Biochemist: The target is a pentapeptide repeat-containing protein from Rhodospirillales, possibly just one domain: MADADRSVAGIIEAHEAWLRGGGDTGKRGELLRLNMRDMDLRGAALANANIRECDLTGSDLSGSDLRGCSLVSSVMVGVNFTNALLDFTDMTDTDLRGANFTGASLNGVDMWRANLKGAIIDPITLHTILDCREPDESSAYFALTKYQSPA

The starting design is a 94-residue minibinder: NEQEEYLRELLREINRAFNRLLNAEEELEESSSSSSSELEELIEELMGIMDVLIEDFEEFKEETKDEPKSEEMERFIEFAELRIRLFENFKRKR

Co-folded model of the target and the binder:
Amino acid sequence: MADADRSVAGIIEAHEAWLRGGGDTGKRGELLRLNMRDMDLRGAALANANIRECDLTGSDLSGSDLRGCSLVSSVMVGVNFTNALLDFTDMTDTDLRGANFTGASLNGVDMWRANLKGAIIDPITLHTILDCREPDESSAYFALTKYQSPA
Amino acid sequence: NEQEEYLRELLREINRAFNRLLNAEEELEESSSSSSSELEELIEELMGIMDVLIEDFEEFKEETKDEPKSEEMERFIEFAELRIRLFENFKRKR
């Protein structure tokens, strides 16, 4: 646990330098199959990091910048994403049970096959993520209104 | 609106291609000599895709330069410009 925490912190520090230096310094964060449970990652700068197949259960990522991250196949049960920037994040095949997205920015997020049971997420935001159809003249709703003949 | 939808999708593609490019480069550093030619071909393809997407983004900026933009659209543009700078530095170092 202490070695895993130190390793993760070092990777994140290098990633933050990579972002600040425009790629001239540091190194893009590559976190694969790591134990990241119950970590304090509040406000972490993780844009475009690769965080795959990691266990982040119970971690606090409130206020973090995760824009453009890959989180594919990660376990994120009970993660605090309050006010996080998650635009264009790939959350395919993730376990998000009980995750809290209150105030999070989720434009362009991919949640295909994510487990969202018990997650706290704004329904309008979820509607956009799921690419739900808006009613129009060709919609099933419009067809039903034509079915009901006037008296 | 349609401009916001187009920009959002364009950014999704830029981000996806850039992440794939970075992943392929990391894999190349770890690969044997026989598999490295396949990875070099993928990297060149992805760099080409990035060049096209960046051209589309620059065209969008030019076509909309005189239009008012929402705070959200301005954040999207700023996000894209960071990726472009990271990509240009990636190209320079190769």
């Amino acid at each position: 646990m202490a070695d895993a925490d130190r390793s993760v912190a070092g990777i994140i520090e290098a990633h933050e330098a990579w972002l600040r230096g425009g790629g001239d310094t540091g190194k893009r964060g590559e976190l694969l199959r790591l134990n990241m449970r119950d970590m304090d990652l509040r406000g972490a700068a993780l844009a475009n990091a690769n965080i795959r197949e990691c266990d982040l259960t119970g971690s606090d990522l409130s206020g973090s910048d995760l824009r453009g991250c890959s989180l594919v196949s990660s376990v994120m049960v009970g993660v605090n994403f309050t006010n996080a920037l998650l635009d264009f994040t790939d959350m395919t095949d993730t376990d998000l049970r009980g995750a809290n997205f209150t105030g999070a920015s989720l434009n362009g997020v991919d949640m295909w096959r994510a487990n969202l049971k018990g997650a706290i997420i704004d329904p309008i935001t979820l509607h956009t993520i799921l690419d739900c159809r808006e009613p129009d003249e060709s919609s099933a709703y419009f067809a039903l209104t034509k079915y009901q003949s006037p008296a | 609106n349609e401009q916001e939808e187009y920009l959002r999708e364009l950014l999704r593609e830029i981000n996806r291609a850039f992440n794939r490019l970075l992943n392929a480069e990391e894999e190349l550093e770890e690969s044997s000599s026989s598999s490295s030619s396949e990875l070099e071909e993928l990297i060149e393809e992805l760099m080409g895709i990035m060049d096209v997407l960046i051209e589309d983004f620059e065209e969008f900026k030019e076509e909309t330069k005189d239009e008012p933009k929402s705070e959200e659209m301005e954040r999207f543009i700023e996000f894209a410009e960071l990726r472009i700078r990271l990509f240009e530095n990636f190209k320079r170092k190769r």

How does it sit?

Structural biologist: Its first and third helices lie across the target's loops. Binder Leu11, Phe76 and Phe79 gather around target Phe88, while binder Leu22 and Leu86 rest on target Trp18. Between these patches, binder Asn15 and Asn19 hydrogen-bond to the target's Asn48 and Gly68 backbone. All structures and outcomes here are model predictions, and real binding may differ.

Biochemist: What does R8W/E72Y/R83Y do to the binder?

Structural biologist: It ranks worse. Trp8 keeps the contact with target Gly108 but loses Phe88. The tyrosines give up hydrogen bonds that Glu72 made to target Asn107, and Arg83 to target Asn48 and the Arg67 backbone. The whole binder shifts, so blame is hard to assign.

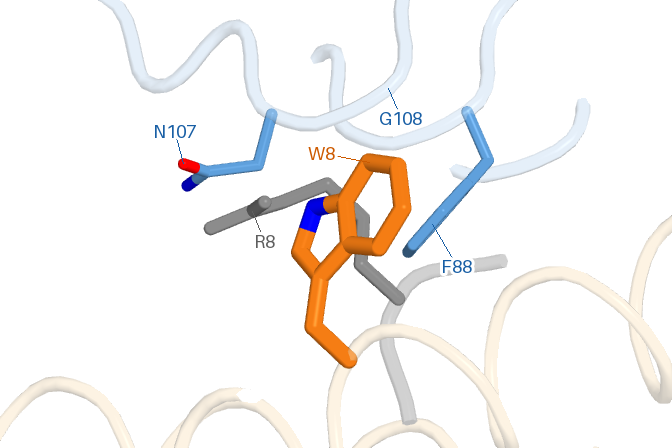
R8W beside target Phe88, Asn107 and Gly108, with the old side chain gray, the new one orange and target residues blue. Dashes in these pictures mark polar contacts in a single prediction; the description keeps to bonds found in a majority of the models.

Biochemist: And F18L/L86Y?

Structural biologist: Computed binding goes down sharply. Leu18 loses the faint contact Phe18 had with target Trp18, while Tyr86 keeps target Trp18 and Gly22 and adds Leu19. Perhaps this patch accommodates a larger, more polar group poorly, but either change could be responsible.

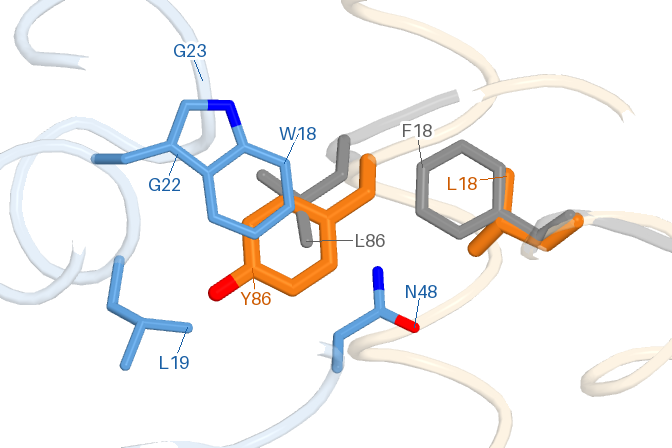
L86Y and F18L near target Trp18, Leu19, Gly22, Gly23 and Asn48.

Biochemist: What about R12Y?

Structural biologist: It is predicted to be harmless, with no gain. Arginine only grazes target Phe88 and Gly108, and tyrosine does likewise, also brushing Asp110. The starting design remains the reference.

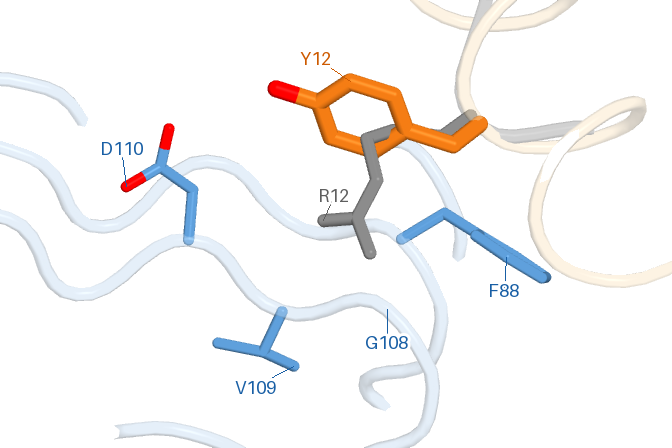
R12Y beside target Phe88, Gly108, Val109 and Asp110.

Biochemist: How does R92H fare?

Structural biologist: It ranks about the same. Arg92 forms a salt bridge with target Asp24, whereas histidine finds no lasting partner. That peripheral bridge seems dispensable.

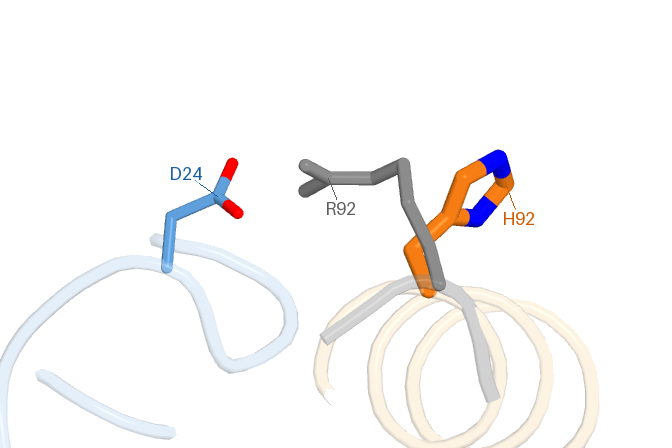
R92H near target Asp24.

Biochemist: What happens with E26G/R75Q?

Structural biologist: This mutant is predicted to diminish binding. Glycine removes the like-charge pairing of Glu26 with target Glu30, but also their packing, and it tends to destabilize helices. Position 75 has no stable target contact before or after, so I suspect the glycine.

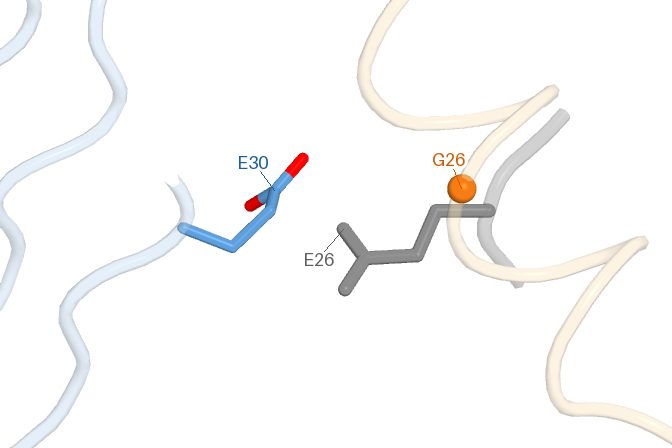
E26G near target Glu30.

Biochemist: And R8I?

Structural biologist: It ranks better and becomes the reference. Ile8 lies against target Asn107 instead of Phe88 and Gly108, and binder Arg12 settles onto Phe88. A compact, uncharged side chain may suit this edge, though the contacts alone don't explain the gain.

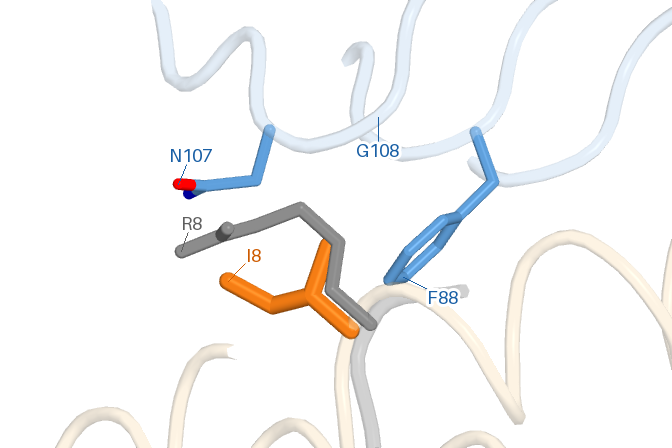
R8I beside target Phe88, Asn107 and Gly108.

Biochemist: What does L11V/E26F do?

Structural biologist: Computed binding goes up, so both changes are kept. Val11 touches target Phe88 as leucine did. Phe26 preserves the packing on target Glu30 without the repelling charge, and binder Phe18 now rests on target Trp18. Relieving repulsion is a plausible cause, but valine may contribute.

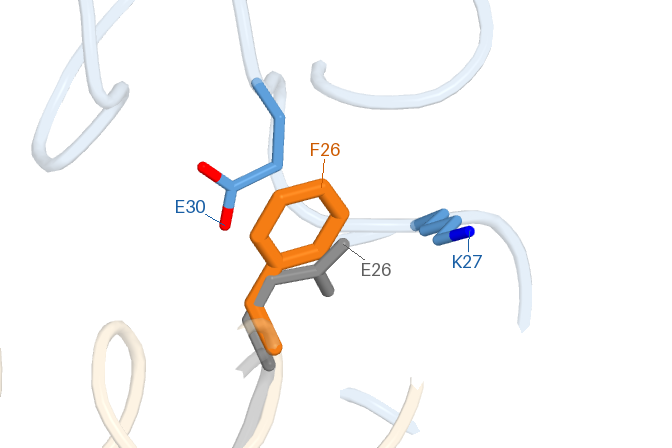
E26F near target Lys27 and Glu30.

Biochemist: What about L22D/F76N?

Structural biologist: That ranks far worse. Asp22 gains a salt bridge with target Arg28 and a hydrogen bond to Asn50, but abandons Trp18 and brings negative charge near Glu30. Asn76 hardly reaches target Phe88, which phenylalanine covered. The new polar bonds probably cannot repay the lost hydrophobic packing.

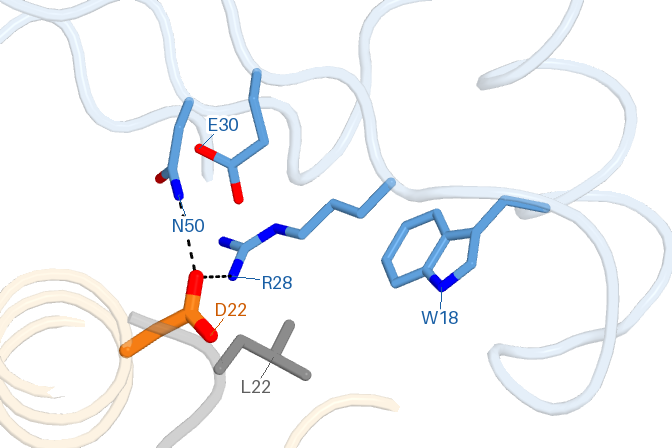
L22D among target Trp18, Arg28, Glu30 and Asn50.

Biochemist: How does N15Y turn out?

Structural biologist: It is predicted to be very harmful. Asn15 hydrogen-bonds to target Asn48 and the backbones of Gly68 and Phe88. Tyrosine leans on the latter two but makes none of those bonds. This central spot apparently needs a small polar side chain.

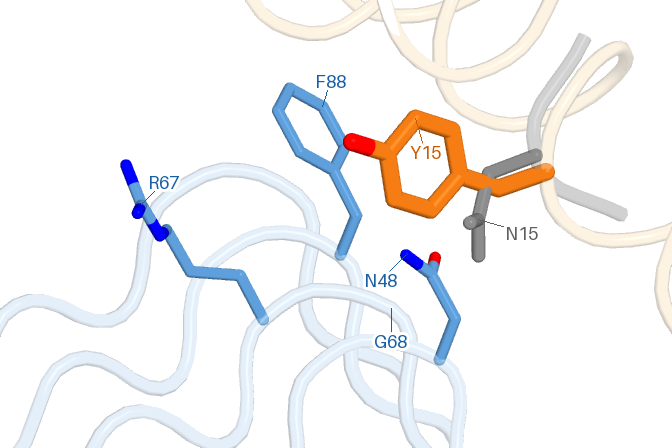
N15Y among target Asn48, Arg67, Gly68 and Phe88.

Biochemist: And V11W?

Structural biologist: Computed binding drops steeply. Tryptophan still contacts target Phe88, but nearby binder Asn15 loses its bonds to target Asn48 and Gly68. Where leucine and valine both fit, the large ring may push the helix out of place.

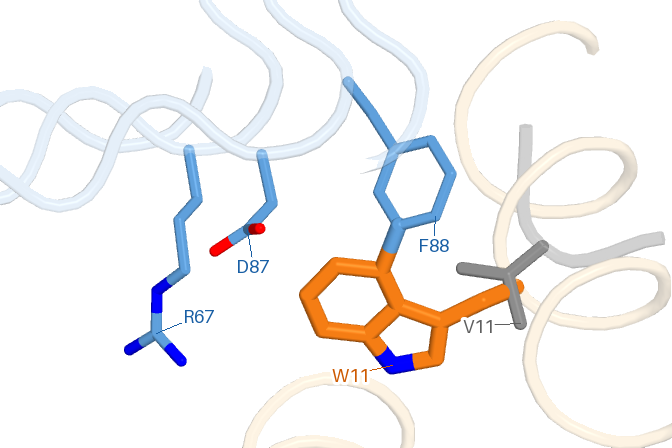
V11W beside target Arg67, Asp87 and Phe88.

Biochemist: What comes of R12K/R83N/F87Y?

Structural biologist: It is predicted to boost binding and becomes the reference. Lys12 retains the packing on target Phe88 and Gly108 and adds a salt bridge to Asp110, which binder Arg16 now pairs with too. The shorter Asn83 keeps a hydrogen bond to target Asn48, while position 87 stays off the target. Binder Asn15 loses its bonds to target Asn48 and Phe88 but keeps Gly68. The new charge pairing may explain the gain, though no change is isolated.

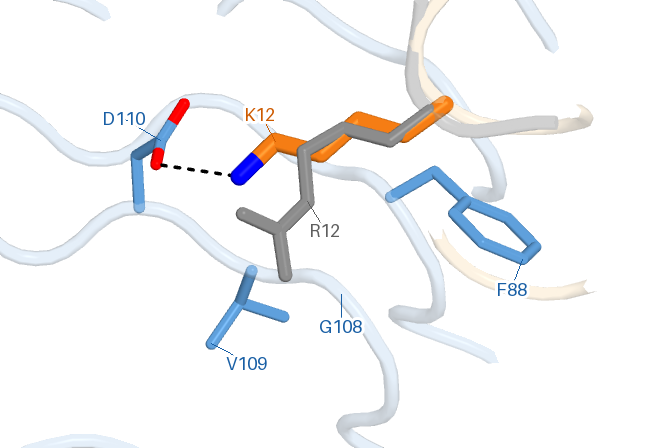
R12K beside target Phe88, Gly108, Val109 and Asp110.

Biochemist: How about F26Q/F76K?

Structural biologist: The mutant ranks worse. Gln26 scarcely meets target Glu30, and Lys76 holds target Asn107 but lets go of Phe88. Binder Lys12 also loses its salt bridge. Both phenylalanines supplied packing, and either loss could matter.

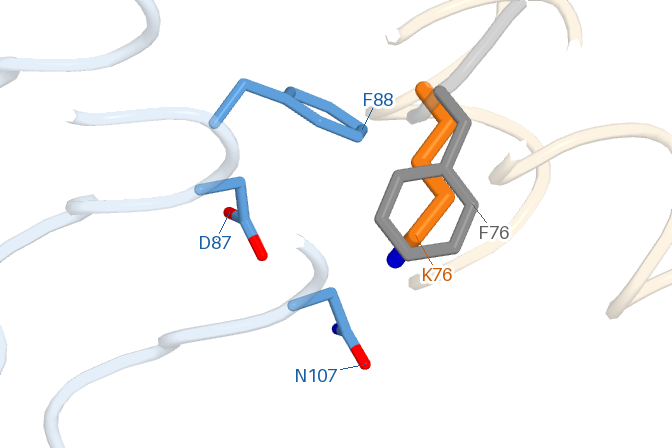
F76K near target Asp87, Phe88 and Asn107.

Biochemist: What does F79Y do?

Structural biologist: Computed binding is essentially unchanged, so the reference stands. The ring still lies on target Arg67 and Phe88, and the hydroxyl adds hydrogen bonds to Asn48 and the Arg67 and Gly68 backbones. Those may merely offset the cost of taking it out of water.

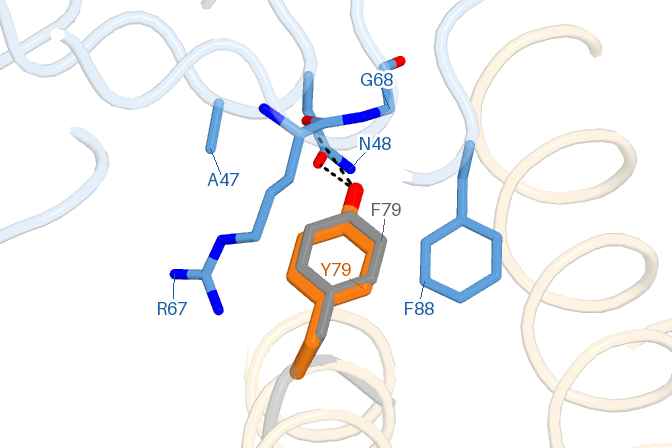
F79Y among target Ala47, Asn48, Arg67, Gly68 and Phe88.

Biochemist: And L22E/L86E?

Structural biologist: The pair is predicted to diminish binding greatly. Glu22 stays on target Arg28 but leaves Trp18. Glu86 still touches target Trp18 and bonds to Asn48, but loses Gly22. Placing carboxylates where leucines covered an aromatic ring is probably costly.

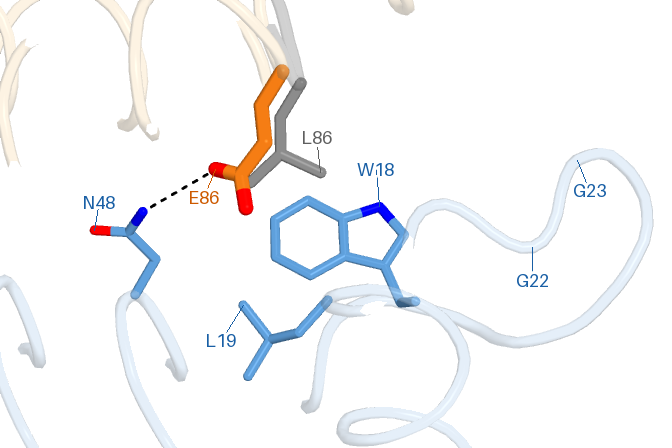
L86E near target Trp18, Leu19, Gly22, Gly23 and Asn48.

Biochemist: What about E88R/N89A?

Structural biologist: It ranks level with the reference and is not kept. Binder position 88 makes no lasting target contact with either charge. Ala89 keeps target Gly23 but loses Gly22 and the hydrogen bond to Asp24, again suggesting a tolerant edge.

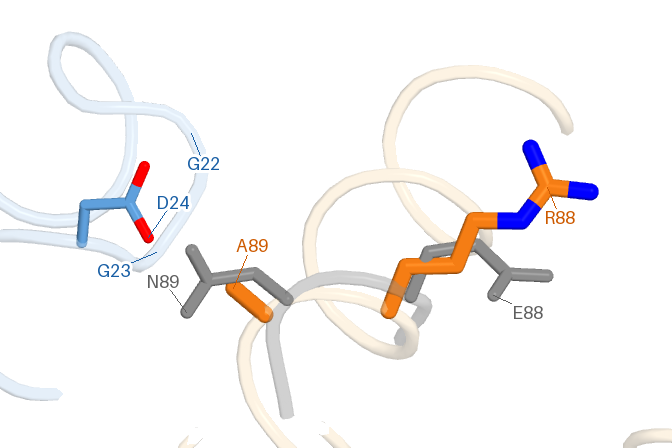
N89A and E88R near target Gly22, Gly23 and Asp24.

Biochemist: Which design is best overall?

Structural biologist: The one carrying R8I/L11V/R12K/E26F/R83N/F87Y, which ranks far better than the start and has a confidently predicted interface: NEQEEYLIELVKEINRAFNRLLNAEFELEESSSSSSSELEELIEELMGIMDVLIEDFEEFKEETKDEPKSEEMERFIEFAELNIRLYENFKRKR

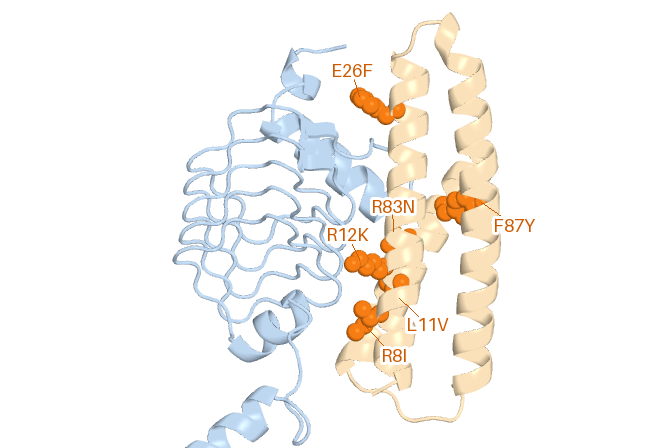
The final complex, with the target pale blue, the binder pale orange and side chains that differ from the start as orange spheres.

Biochemist: So what does this target want from a binder?

Structural biologist: The predictions favor hydrophobic cover on both aromatic patches: binder Val11, Phe76 and Phe79 around target Phe88, and binder Phe18, Leu22 and Leu86 on target Trp18. Between them, they favor small hydrogen-bonding side chains, with binder Asn15, Asn19 and Asn83 addressing the target's Gly68 backbone, Arg28 and Asn48.

At the edges, the best design has isoleucine at 8, positive charges at 12 and 16 facing target Asp110, and phenylalanine at 26 against target Glu30. Positions 88, 89 and 92 look forgiving, and 79 accepts tyrosine.

The predictions argue against large rings at 11 and 15 and, from combined changes only, against acids at 22 and 86, polar replacements at 76, and losing the packing at 26.